User: The target is a DUF86 domain-containing protein from Hyphomicrobiales.

Target sequence: MVRRSDVVIEEILDPIMLIEQELVGHTQASFATALFLQRGTERSLEIISEAVRHLPDALLEMRPEIAWSDVRSIGNRIRHEYWRVDPALIWSIVMDDLPALRAAVEDLLRRSRA

Starting minibinder, the first template: SEEEDEAEAAEAENAYGEEDEKIFAKVKKEEPELYKEVMAEVDNLVELAKDMEPLARFRKLKSLKMMAIEGGLDEDAVKALIALVYKKLKEQ

Expert: The structures and binding effects are all predictions, not measurements, and may be mistaken.

User: True or false: with binder asparagine 44 to lysine, the design no longer binds as well as the template.

Expert: True, it is predicted to bind less well. Asn44, on binder helix 3, hydrogen bonds to target Thr33, including its backbone. The variant has no reliable pose, but the longer lysine probably cannot reproduce those bonds.

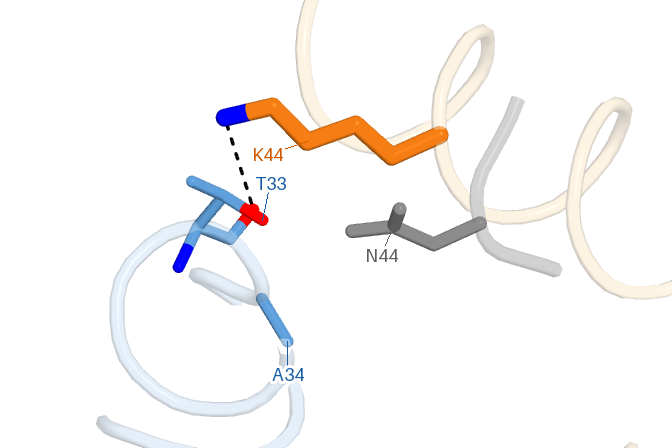
Binder asparagine 44 to lysine near target Thr33 and Ala34, with the old side chain gray, the new one orange and target residues blue. Each close-up shows one of several predicted models, with close polar atoms joined by dashes; the text follows the consensus of the predictions, so the two can differ.

User: Does binder methionine 67 to serine leave binding intact?

Expert: No, it impairs predicted binding. From helix 4, Met67 rests against target Leu18, Glu22, Leu37 and Gly40. The new contacts are uncertain, though serine seems too small and polar to cover this largely nonpolar patch.

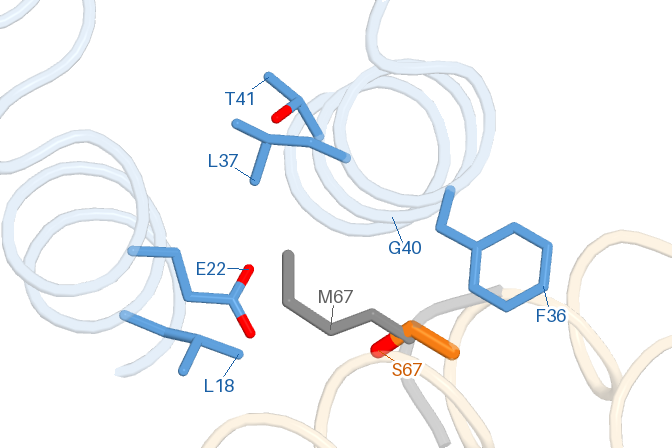
Binder methionine 67 to serine, with target Leu18, Glu22, Leu37 and Gly40.

User: How does binder valine 78 to phenylalanine compare with the template in affinity?

Expert: Its predicted affinity falls short. Val78, on helix 5, is among several nonpolar side chains surrounding target Phe36. No dependable arrangement emerges with phenylalanine, perhaps because a second ring crowds that pocket.

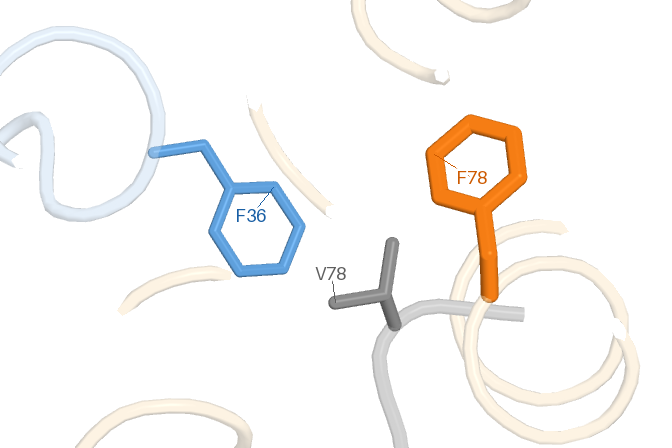
Binder valine 78 to phenylalanine beside target Phe36.

User: Would glutamate 41 to tryptophan make the binder better?

Expert: Probably not; it looks worse. Binder Glu41, on helix 3, lies against target Ala34, Leu35 and Phe36 and hydrogen bonds to the backbone of the latter two. Tryptophan cannot accept hydrogen bonds as a carboxylate does, which may be why the variant cannot be placed with confidence.

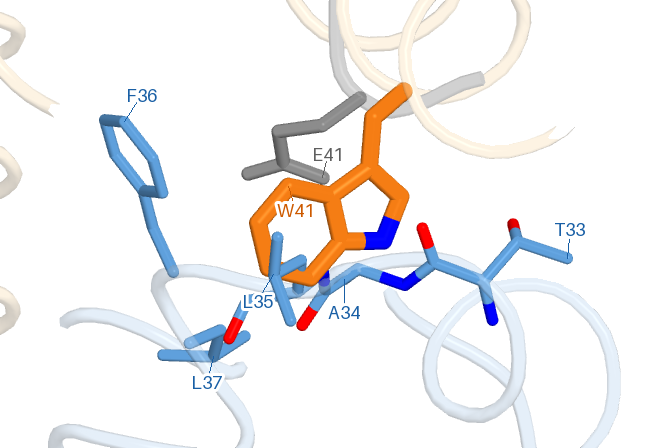
Binder glutamate 41 to tryptophan, overlaid on the template's pose, with target Ala34, Leu35 and Phe36.

User: True or false: binder glutamate 41 to isoleucine weakens binding relative to the template.

Expert: True, modelled binding is weaker. Isoleucine offers nonpolar surface but nothing to replace glutamate's hydrogen bonds to the target backbone. Its pose is unresolved too, suggesting that tryptophan's bulk is not the only difficulty here.

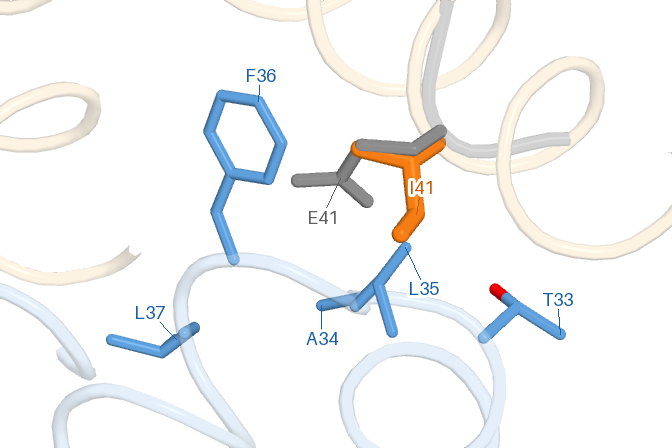
Binder glutamate 41 to isoleucine, overlaid on the template's pose, with target Ala34, Leu35 and Phe36.

User: Does binder serine 63 to arginine preserve binding?

Expert: Yes, and predicted binding improves greatly. Ser63, on helix 4, hydrogen bonds to target Glu22. Arginine instead lies against that glutamate and forms a salt bridge, so its reach and positive charge probably explain the gain. Binder Leu64 also picks up target Leu37, while binder Lys60 loses its packing against Glu22. This variant becomes the template.

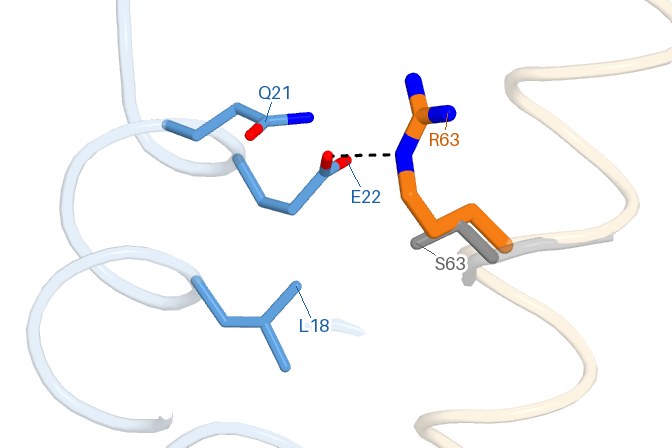
Binder serine 63 to arginine, with target Leu18, Gln21 and Glu22.

User: I would like to know how binder valine 38 to leucine compares with this template.

Expert: It is predicted to outperform it, and the replacement is carried forward. Val38, on helix 3, only grazes target Leu35, whereas leucine brushes both Leu35 and Phe36. Meanwhile, binder Leu64 loses contact with target Phe36 and Leu37. The extra reach may help, but these contacts do not clearly explain the gain.

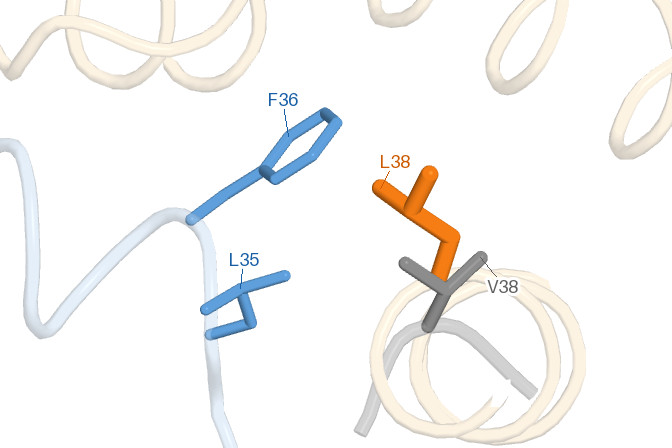
Binder valine 38 to leucine near target Leu35 and Phe36.

User: Would leucine 73 to lysine improve the binder?

Expert: Probably not; it looks far worse. Leu73, in a binder loop, nestles against target Leu35, Phe36 and Arg39. Lysine yields no trustworthy pose, and a positive charge plausibly suits neither the two nonpolar residues nor the arginine.

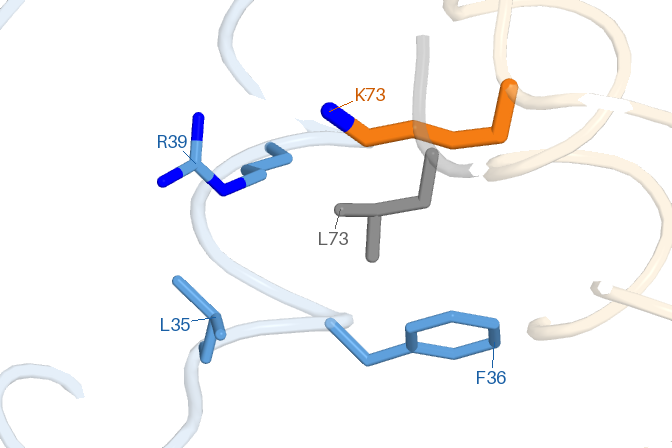
Binder leucine 73 to lysine, with target Leu35, Phe36 and Arg39.

User: True or false: with valine 78 to methionine, the binder holds the target less well than the template does.

Expert: True, it is expected to bind less well. Methionine still meets target Phe36, as valine does, but binder Ile82 loses its contact with that ring. Together with the phenylalanine trial, this suggests there is little room for a larger side chain.

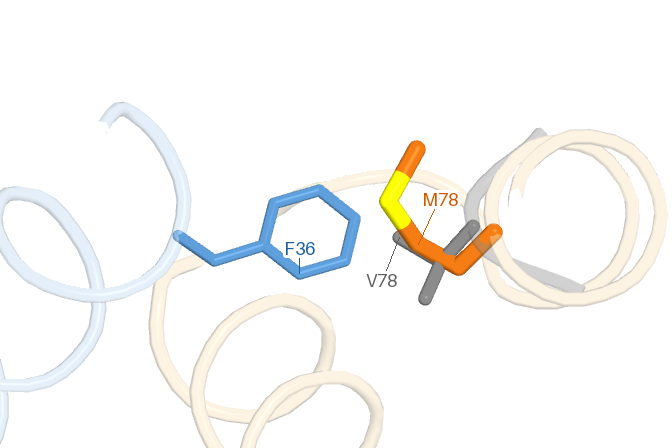
Binder valine 78 to methionine beside target Phe36.

User: Does binder methionine 67 to phenylalanine leave binding intact?

Expert: Yes, predicted binding is essentially untouched. The ring keeps methionine's partners and adds target Thr41, while binder Leu64 regains target Leu37. It seems to cover the patch about equally well, and the template retains methionine.

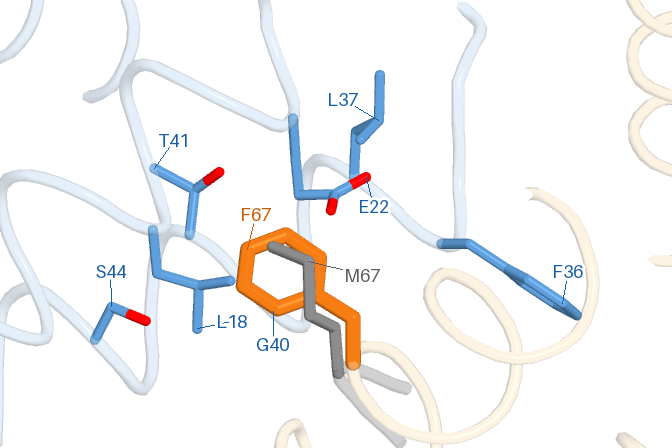
Binder methionine 67 to phenylalanine, with target Leu18, Glu22, Leu37, Gly40 and Thr41.

User: Where does binder lysine 60 to tyrosine stand against the template in affinity?

Expert: The predictions match closely. In the template, Lys60 on helix 4 makes a salt bridge with target Glu22 and a hydrogen bond to its backbone; tyrosine hardly reaches it. Binder Leu64 regains target Phe36, while binder Asn44, Arg63 and Met67 give up some contact. The lysine appears dispensable, perhaps because Arg63 still pairs with Glu22, but it stays in the template.

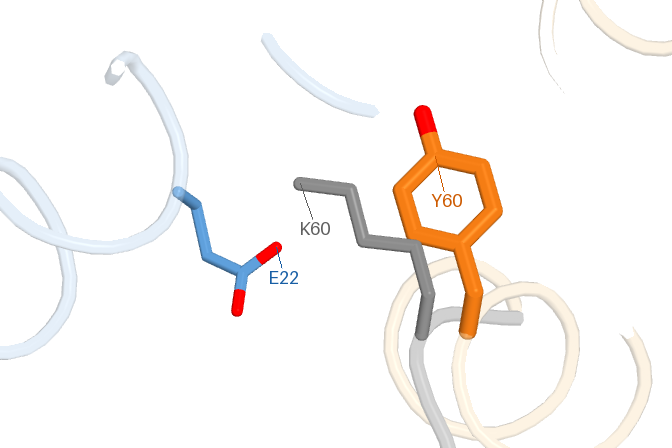
Binder lysine 60 to tyrosine near target Glu22.

User: Would glutamate 41 to tyrosine make the binder better?

Expert: Probably not; it looks much worse. The variant has no clear placement on the target. Tyrosine's hydroxyl sits at the end of a bulky ring and presumably cannot mimic glutamate's bonds to the backbone of target Leu35 and Phe36.

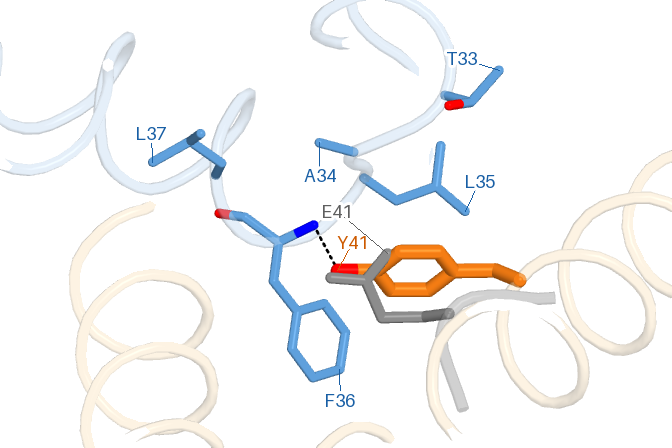
Binder glutamate 41 to tyrosine, with target Ala34, Leu35 and Phe36.

User: True or false: binder methionine 67 to tryptophan lowers affinity relative to the template.

Expert: True, computed affinity drops. Yet tryptophan keeps methionine's partners, adds target Ile19 and Thr41, and hydrogen bonds to target Ser44 and the backbone of Gly40. The contacts do not explain the decline, although fitting so large a ring may carry a cost.

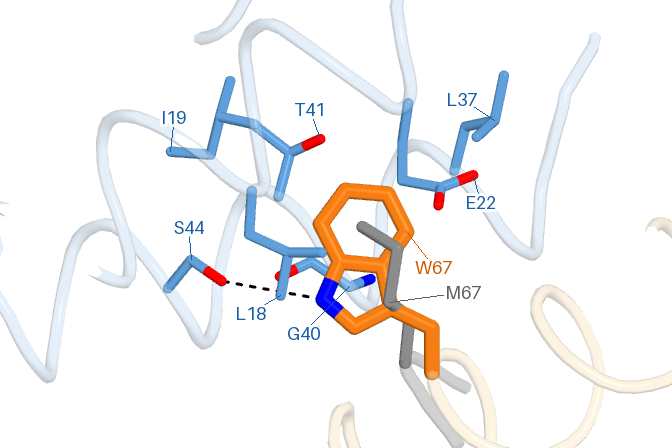
Binder methionine 67 to tryptophan, with target Leu18, Ile19, Gly40, Thr41 and Ser44.

User: Does binding hold up with binder glutamate 37 to lysine?

Expert: No, predicted binding is severely impaired. Glu37, on helix 3, forms a salt bridge with Arg84 in a target loop. The variant's pose is uncertain, but reversing the charge likely turns that attraction into repulsion.

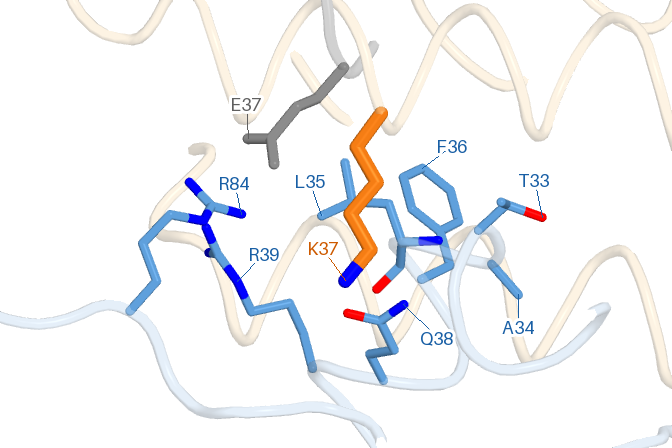
Binder glutamate 37 to lysine, overlaid on the template's pose, with target Leu35, Arg39 and Arg84.

User: How does the affinity of binder methionine 67 to glutamate compare with the template's?

Expert: It is predicted to fall far short. Methionine's packing on the target disappears, and the new carboxylate sits near target Glu22. Lost nonpolar contact and repulsion between like charges probably both contribute, even though binder Leu64 regains target Phe36.

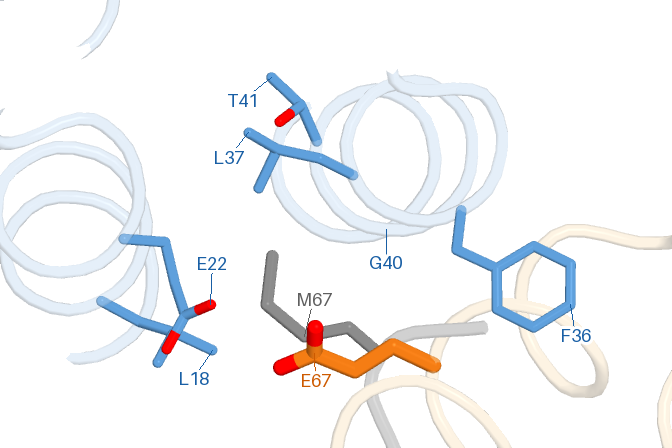
Binder methionine 67 to glutamate, with target Leu18, Glu22, Leu37 and Gly40.

User: Would glycine 71 to glutamine give a better binder?

Expert: Probably not; it looks far worse. Gly71, on binder helix 4, only skims target Arg39 and Arg43, and glutamine gives no convincing complex. There may be no space for a side chain, or the turn into the following loop may need glycine's backbone flexibility.

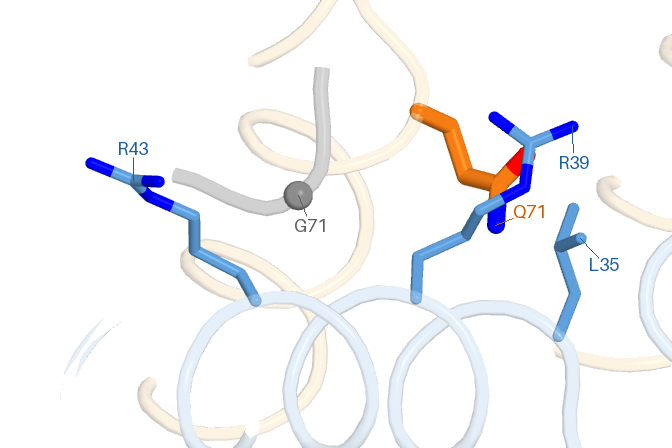
Binder glycine 71 to glutamine, overlaid on the template's pose, with target Leu35, Arg39 and Arg43.

User: True or false: with leucine 81 to serine, the binder no longer binds as well as the template.

Expert: False; it is predicted to bind better, and it becomes the template. Leu81, on binder helix 5, presses against target Phe36, which serine scarcely contacts. However, binder Leu38 now settles against Phe36, and binder Leu64 against target Leu37. The smaller residue may let its neighbors fit more closely.

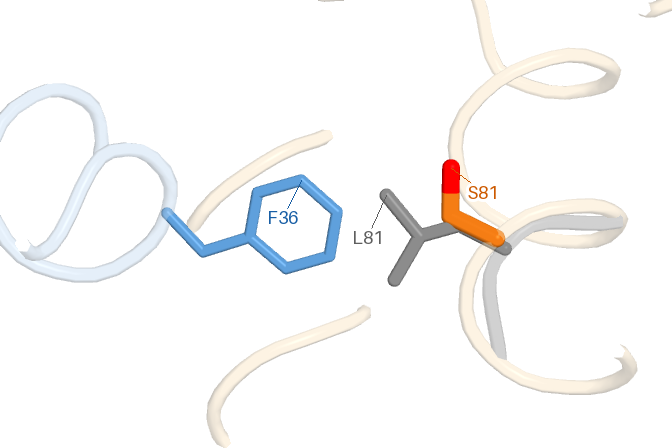
Binder leucine 81 to serine beside target Phe36.

User: Does binder leucine 64 to phenylalanine leave binding intact?

Expert: No, it impairs modelled binding. This helix 4 position trades its contact with target Leu37 for one with Glu22. Binder Lys60 loses its hydrogen bond to that glutamate's backbone, although binder Leu38 gains target Leu35. The ring may be too bulky to sit where leucine does.

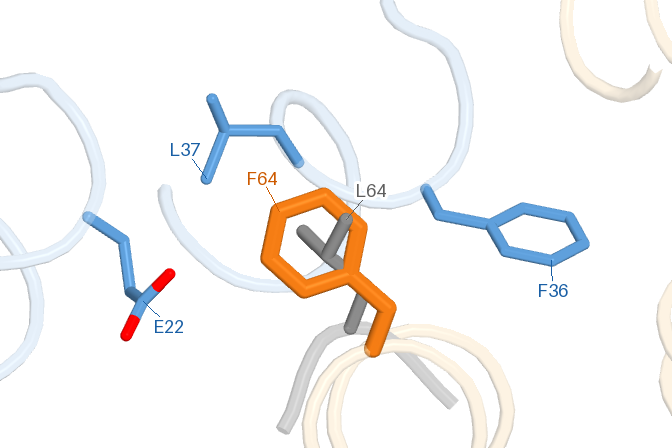
Binder leucine 64 to phenylalanine, with target Glu22, Phe36 and Leu37.

User: Which design ranks best overall?

Expert: The best combines serine 63 to arginine, valine 38 to leucine and leucine 81 to serine. It is predicted to bind far better than the start, and its interface is modelled with confidence.

Its sequence: SEEEDEAEAAEAENAYGEEDEKIFAKVKKEEPELYKELMAEVDNLVELAKDMEPLARFRKLKRLKMMAIEGGLDEDAVKASIALVYKKLKEQ

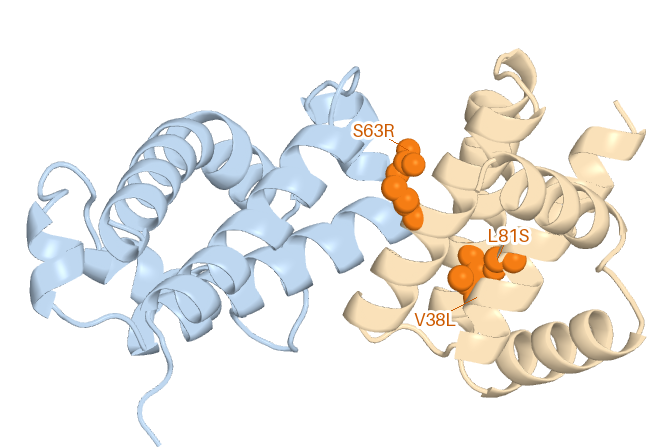
The whole final complex, with the target pale blue, the binder pale orange and side chains that differ from the start as orange spheres.

User: What does this target want from a binder?

Expert: The predictions favor a snug nonpolar pocket around target Phe36, built from binder Leu38, Leu45, Ala68, Leu73, Val78 and Ile82, with a small serine at 81. Alongside it, they favor binder Leu64 against target Leu37, and methionine or phenylalanine at binder position 67 over target Leu18, Leu37 and Gly40.

The preferred polar partners are binder Glu41 for the backbone of target Leu35 and Phe36, binder Asn44 for target Thr33, binder Arg63 for target Glu22, and binder Glu37 for target Arg84. Binder position 60 accepts either lysine or tyrosine.

On the binder, the predictions argue against extra bulk at 64, 71 or 78, lysine at 37, 44 or 73, and nonpolar or aromatic residues in place of Glu41. At 67, they disfavor a side chain that is very small, acidic or as large as tryptophan.